The target is a bacterial excisionase family DNA binding domain-containing protein.

Target sequence: METVIVTTESAIEKIMERVLDKKLPKPPESDVEKTYSINQVARMMGRSHKKISDLVAAGVLKATADNRIFESSIKEYNNK

Starting nanobody sequence: QLQLVESGGGLVQPGGSLRLSCEASGFTSSNSPMYWYRQAPGKQRELVAFIFGGGSAIYADSVKGRFTISRDNAKNTVYLQMNSLRPEDTAIYYCAKDVTRGGREYLYWGKGTPVTVSS

Predicted structure:
């Protein structure tokens, strides 16, 4: 009597997932802080777009070069 | 199809409590900020509270200490627990969520749930 080894498609998929996880570095997205547009922050704070833009320019709200404001900066600003 | 469905509004006596819910469906991001606004008769719509995707919340001064916003991202639902209600809290309460569609950013609004605080 011969024993037939059957490899299922699901088992192959699980093996491939493990290999991909080990070979792919985790994207830095888990370390990348969420940012918001000036329009979003204006709505969050009940301020004009110009006011938020001025706060970014003054460095009171921290932002990327593309003027996207860090979530942590919004939280810090509102906690004062 | 985008949907925001508010529920939990009603009539309550001053000093009472209500819990509002807003279930979101059809949105591409479950982690965008969600908001509660209100509009009293004859007044402009005003922000009540909002909550970031990670659960941090920000409140209008008029409701701090009385209202609590929370979210359950797995259910795409945001809640507003309203305690120590006052007649001044009488309004239609709207849920809102940030949307980017066709390169445009705007707030998507629910239909609102009425809250009346009266003796």
């Amino acid at each position: 009597m011969e024993t037939v080894i059957v490899t299922t498609e699901s088992a192959i998929e699980k093996i491939m997932e493990r290999v991909l996880d080990k070979k792919l570095p985790k994207p830095p997205e888990s370390d990348v802080e969420k940012t918001y547009s000036i329009n979003q922050v204006a709505r969050m704070m009940g301020r004009s777009h110009k006011k938020i833009s001025d706060l970014v320019a003054a460095g009171v709200l921290k932002a990327t070069a593309d003027n996207r404001i860090f979530e942590s900066s919004i939280k810090e600003y509102n906690n004062k | 199809q985008l949907q925001l469905v508010e529920s939990g509004g009603g009539l309550v006596q001053p000093g009472g409590s209500l819990r509002l819910s807003c279930e979101a469906s059809g949105f591409t991001s479950s982690n965008s900020p969600m908001y509660w606004y209100r509009q009293a008769p004859g007044k402009q719509r005003e922000l009540v509270a909002f909550i970031f995707g990670g659960g941090s919340a920000i409140y209008a001064d008029s409701v701090k200490g009385r209202f609590t916003i929370s979210r359950d991202n797995a259910k795409n639902t945001v809640y507003l627990q309203m305690n120590s209600l006052r007649p001044e809290d009488t309004a239609i309460y709207y849920c809102a969520k940030d949307v980017t569609r066709g390169g445009r950013e705007y707030l998507y609004w629910g239909k609102g749930t009425p809250v009346t605080v009266s003796s």

All structures and changes in binding described here are computational predictions, unconfirmed by measurement.

The first design makes the replacement S56W in CDR2, where the nanobody's serine touches and hydrogen-bonds to target Lys75. The predicted effect is lower affinity. No reliable complex emerges, perhaps because the bulky indole cannot reproduce the small hydroxyl's interaction. The starting nanobody remains the parent, the design on which replacements are made until another improves on it.

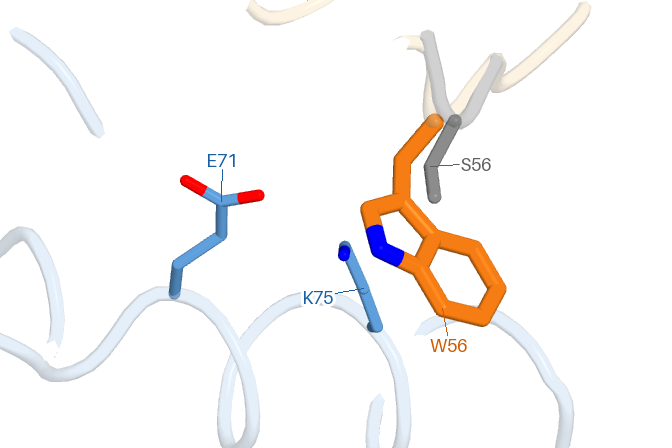
S56W is overlaid on the parent's pose near target Glu71 and Lys75, with the old side chain gray, the new one orange and target residues blue. Dashes in these pictures mark polar contacts in a single prediction; some don't hold up in repeat predictions, and the text doesn't count them.

I58V shortens a CDR2 side chain that rests against target Asn78. This variant is expected to bind about as strongly as the parent. Valine keeps the contact, suggesting that the extra carbon is dispensable. Binder Glu105 also gains a salt bridge to target Arg68, but the replacement is not carried forward.

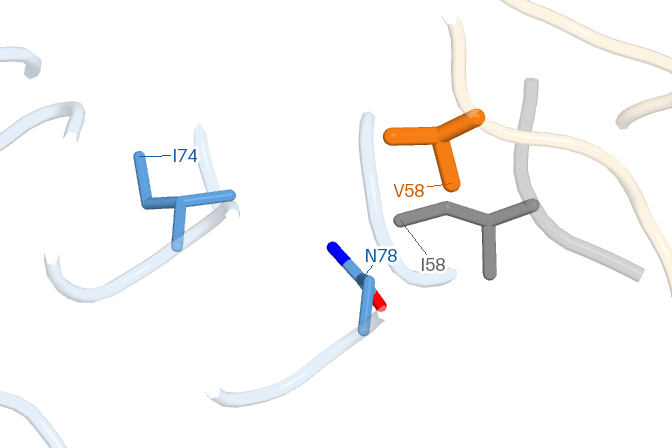
I58V is shown with target Ile74 and Asn78.

Y35I/I58H changes CDR1 Tyr35, which lies against target Met44, along with the isoleucine beside target Asn78. Compared with the parent, the pair is predicted to reduce affinity. The binding geometry becomes uncertain; poorer nonpolar packing at either position could be responsible.

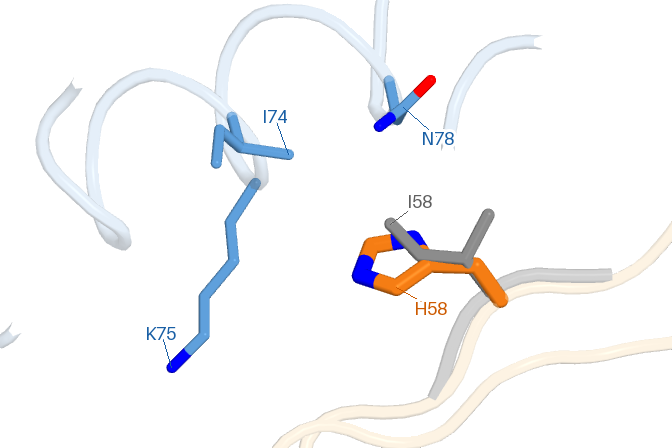
I58H is overlaid on the parent's pose near target Ile74, Lys75 and Asn78.

P33L/S56Q/E105N alters all three CDRs. Binder Pro33 touches target Tyr36 and Met44, while Ser56 and Glu105 hydrogen-bond to target Lys75 and Ser37, respectively. Together the replacements lower predicted affinity. With no dependable model of the complex, the loss cannot be traced to any one loop.

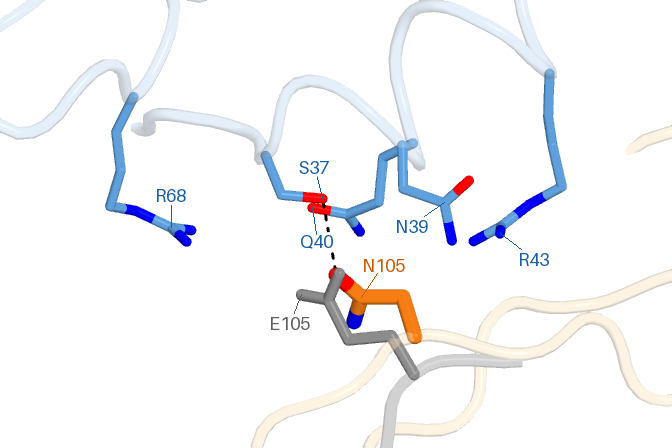
E105N is shown with target Ser37, Asn39, Gln40, Arg43 and Arg68.

N31Q/P33Y/F52M changes binder Pro33 again, with CDR1 Asn31, which grazes target Lys34, and CDR2 Phe52, which nestles among target Tyr36, Met44, Glu71, Ile74 and Lys75. The variant is predicted to bind less strongly. It has no well-defined placement, and losing the well-surrounded phenyl ring is one plausible cause.

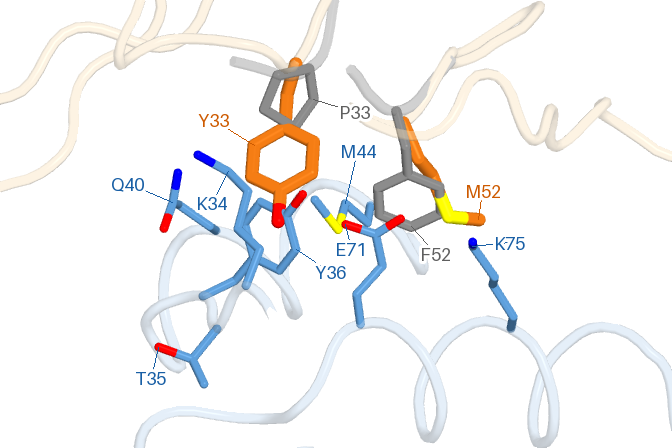
F52M and P33Y are overlaid on the parent's pose near target Lys34, Tyr36, Met44, Glu71 and Lys75.

R104D reverses the charge of a CDR3 residue that has no lasting contact with the target. It is predicted to reduce affinity. The complex is no longer modelled with confidence, a result that direct contacts do not explain.

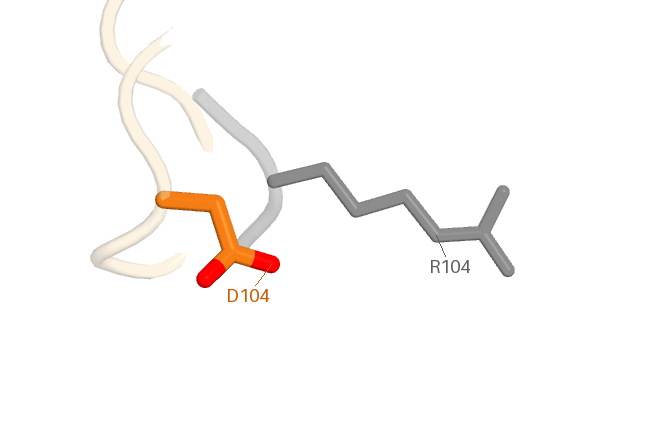
R104D is overlaid on the parent's pose, with no target residue close enough to draw.

I58M/E105H replaces the binder residues that meet target Asn78 and Ser37. The computed effect is a drop in affinity, and no clear binding mode remains. Losing either isoleucine's branched shape or the negative charge near the target's arginines may contribute.

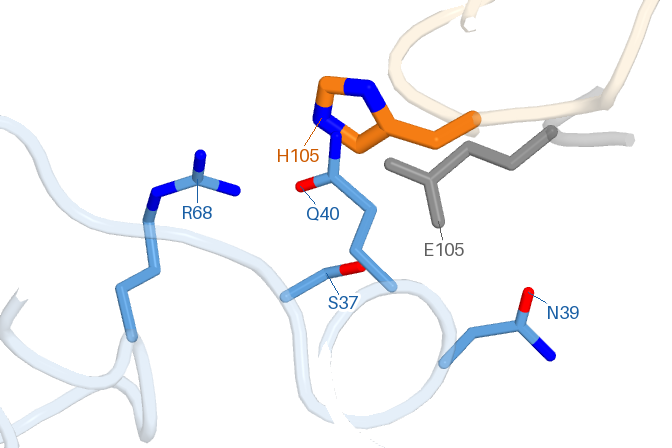
E105H is shown with target Ser37, Asn39, Gln40 and Arg68.

Y35L exchanges only the CDR1 ring that lies against target Met44. This variant is expected to bind more weakly. Its contacts cannot be assigned reliably, but the result suggests that an aliphatic side chain is a poor substitute for tyrosine, whose aromatic face can pair favorably with methionine sulfur.

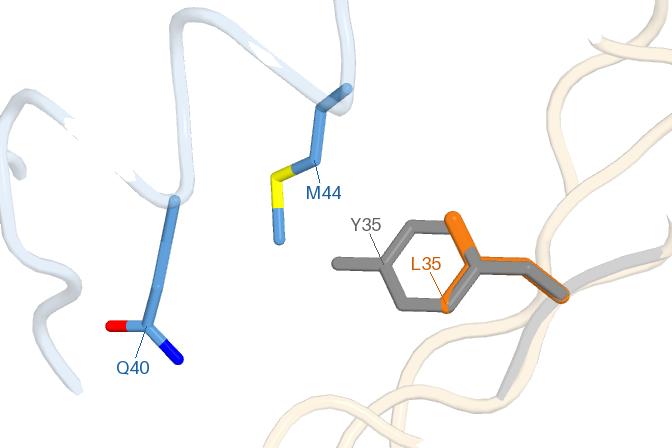
Y35L is overlaid on the parent's pose near target Gln40 and Met44.

P33M/F52I/S56T changes two binder residues that touch target Tyr36 and Met44, plus the serine bonded to target Lys75. Relative to the parent, it is predicted to reduce affinity. No convincing complex results. Removal of binder Phe52 is again a possible cause, though it is not isolated.

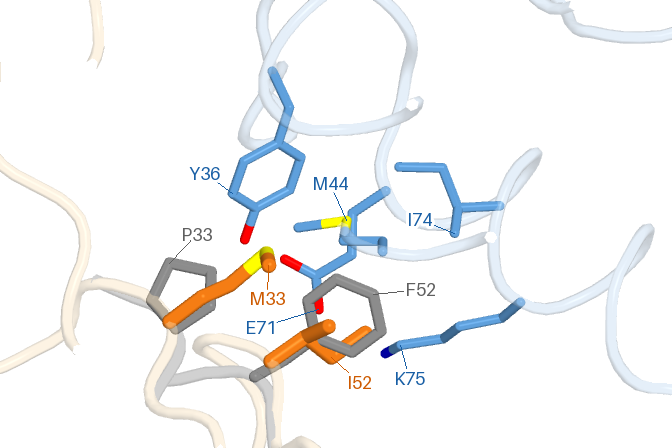
F52I and P33M are overlaid on the parent's pose near target Tyr36, Met44, Glu71, Ile74 and Lys75.

P33E puts an acid in CDR1 where proline touches target Tyr36 and Met44. The replacement raises predicted affinity. Glu33 forms a salt bridge with target Lys34 and a hydrogen bond with target Tyr36, packing against both. Binder Tyr35, Leu47 and Ile58 also gain contacts with target Arg43, Met45 and Met44, respectively. The carboxylate likely helps by engaging polar groups that proline cannot. This design becomes the parent.

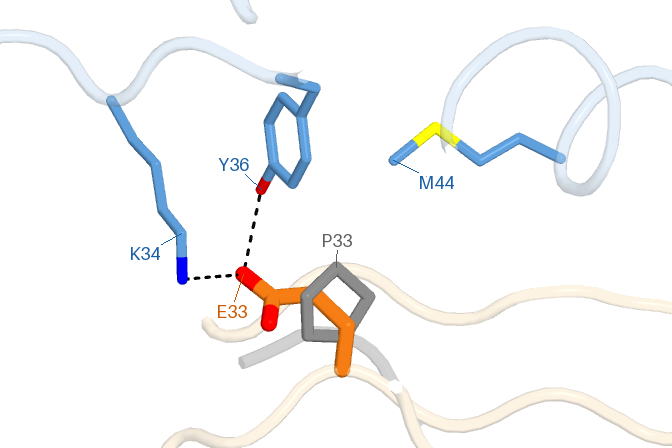
P33E is shown with target Lys34, Tyr36 and Met44.

E105D/L107I makes conservative replacements in CDR3, where Glu105 hydrogen-bonds to target Ser37 and Leu107 leans on target Arg43. The variant is predicted to bind more strongly. Both contacts persist, and Asp105 adds a salt bridge to that arginine. The shorter acid may position its charge better, although the isoleucine could also contribute. Both replacements join P33E in the parent.

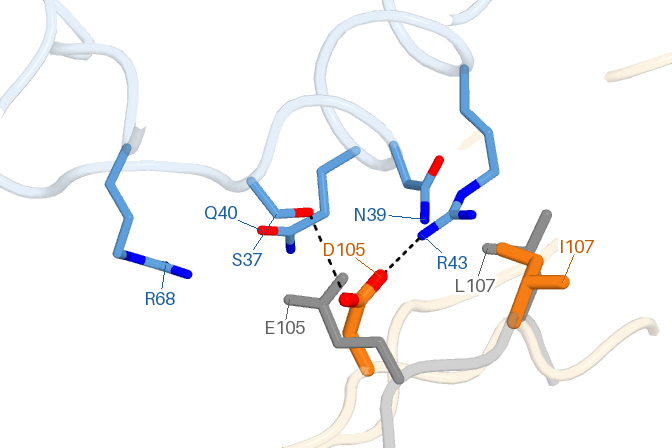
E105D and L107I are shown with target Ser37, Asn39, Gln40, Arg43 and Arg68.

I58R introduces a long, charged side chain where the CDR2 isoleucine now touches target Met44 and Asn78. It is predicted to reduce affinity greatly, and the nanobody's placement becomes uncertain. Since valine was tolerated earlier, the site seems to suit a compact nonpolar group; arginine may also repel target Lys75.

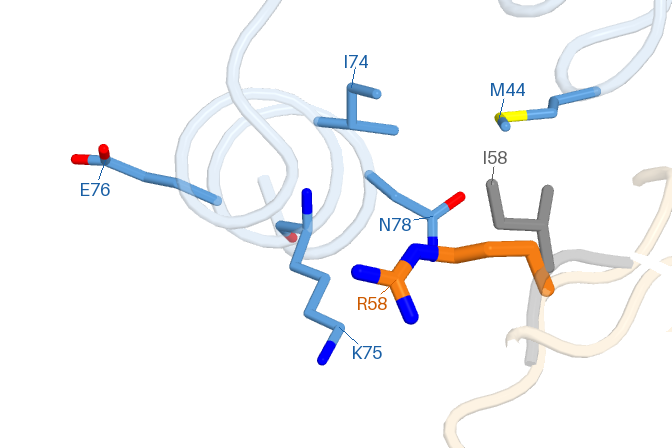
I58R is overlaid on the parent's pose near target Met44, Ile74, Lys75, Glu76 and Asn78.

R104T places a small, neutral residue at the CDR3 position that still lacks a stable target contact. Predicted affinity falls sharply. Threonine makes no persistent contact either, so the interface offers no direct explanation.

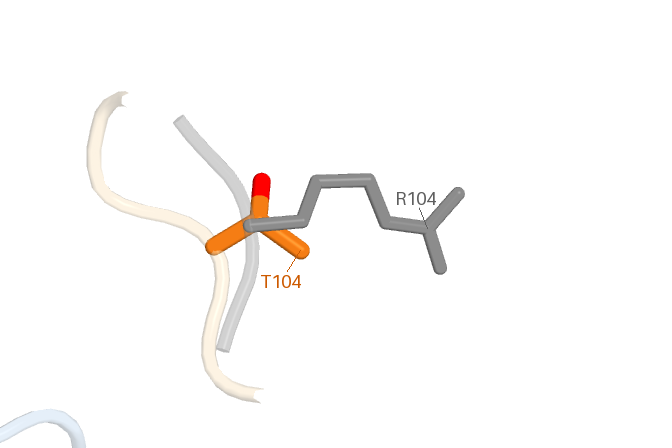
R104T is shown with the parent overlaid on the new pose and no target residue within drawing range.

E33R/D98E/I107M reverses the charge facing target Lys34 and alters two CDR3 residues. Binder Asp98 hydrogen-bonds to target Gln40 and forms a salt bridge with target Arg43, which binder Ile107 also touches. The variant is expected to bind far less strongly. It yields no trustworthy structure; repulsion between the new arginine and target Lys34 is plausible, but the other replacements may matter too.

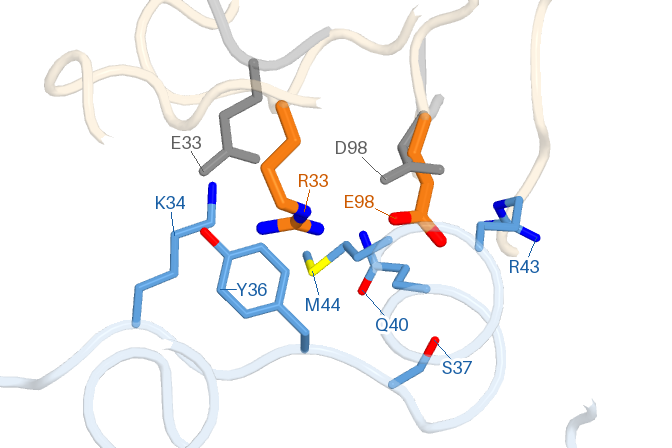
E33R and D98E are overlaid on the parent's pose near target Lys34, Tyr36, Gln40 and Arg43.

S32D adds an acid at a CDR1 position with no consistent target contact. Compared with the parent, it is predicted to reduce affinity substantially. Asp32 finds no partner, and binder Glu33 no longer lies close to target Glu71. Separating like charges should help, so the contacts leave this loss unexplained.

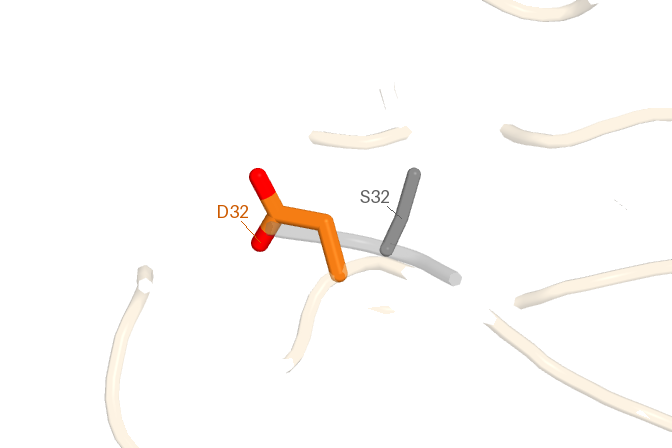
S32D is shown with the parent overlaid on the new pose and no target residue near enough to draw.

F50Y/D98I adds a hydroxyl to the CDR2 ring on target Met44 and removes the CDR3 acid that engages target Gln40 and Arg43. The computed result is much lower affinity, with no settled binding geometry. Isoleucine can supply neither of aspartate's polar interactions, a likely cost that cannot be separated from the tyrosine's effect.

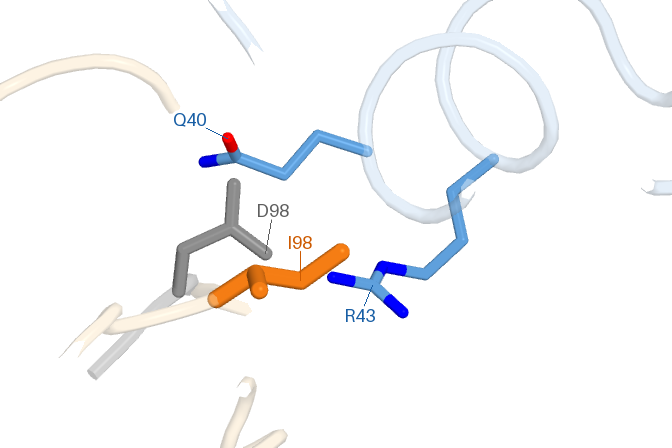
D98I is overlaid on the parent's pose near target Gln40 and Arg43.

F50I replaces that same ring on target Met44 with a branched aliphatic group. The variant is predicted to bind much more weakly. The modelled nanobody adopts a different pose, with Ile50 against target Tyr77, suggesting that phenylalanine helps hold the original orientation.

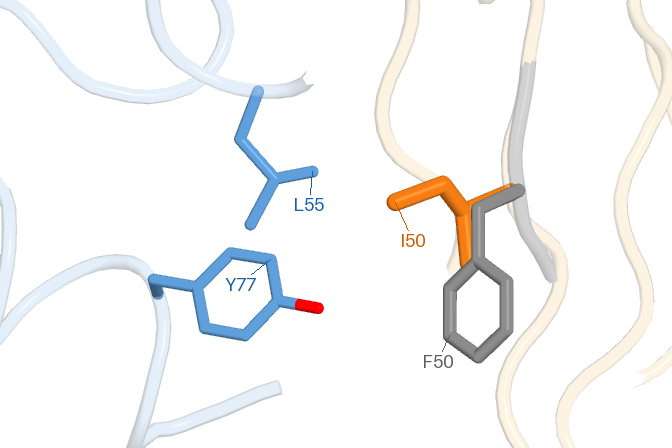
F50I is shown near target Leu55 and Tyr77, with the parent overlaid on the new pose.

G53S/G54D/R104T changes two CDR2 glycines and the CDR3 arginine, none of which keeps a steady hold on the target. The combination is predicted to enhance affinity. Asp54 forms a salt bridge with target Lys75, despite lying near target Glu71, while Ser53 and Thr104 make no lasting contacts. Binder Ser56 regains its hydrogen bond to that lysine, and binder Phe52 loses contact with target Ile74. The new salt bridge is a plausible source of the gain, but no design isolates it. Because R104T alone is predicted to be strongly unfavorable, its cost must be either outweighed or dependent on context. All three replacements are kept.

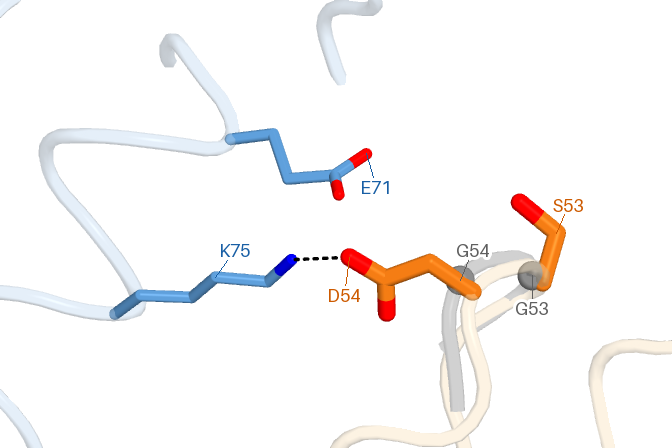
G54D and G53S are shown with target Glu71 and Lys75.

The best design is therefore P33E/G53S/G54D/R104T/E105D/L107I. It is predicted to bind far better than the starting nanobody, and its interface is modelled with confidence.

Final sequence: QLQLVESGGGLVQPGGSLRLSCEASGFTSSNSEMYWYRQAPGKQRELVAFIFSDGSAIYADSVKGRFTISRDNAKNTVYLQMNSLRPEDTAIYYCAKDVTRGGTDYIYWGKGTPVTVSS

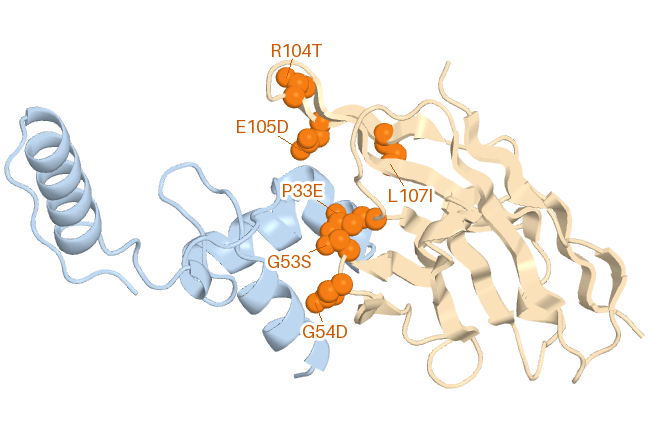
The final complex shows the target in pale blue and the binder in pale orange, with side chains that differ from the start as orange spheres.

The predictions favor a binder that surrounds target Met44 with aromatic rings at positions 35, 50 and 52, supported by framework Leu47 and a compact, branched hydrophobic residue at 58. Single replacements support the need for rings at 35 and 50; the case for 52 rests on its contacts and on combined replacements.

Around this core, they favor acids with specific partners: binder Glu33 with target Lys34 and Tyr36, Asp54 with target Lys75, Asp98 with target Gln40 and Arg43, and Asp105 with target Ser37. The salt bridge from Asp105 to target Arg43 is absent from the final model. Binder Ser56 offers a small hydroxyl to target Lys75, while Ile107 rests on target Arg43 and framework Tyr37 hydrogen-bonds to that arginine's backbone.

The predictions discourage aliphatic substitutes for the core rings, tryptophan at binder position 56 and arginine at 58. They also discourage adding negative charge where it has no partner, as at 32 and 104, positions that prove sensitive even without steady contact with the target.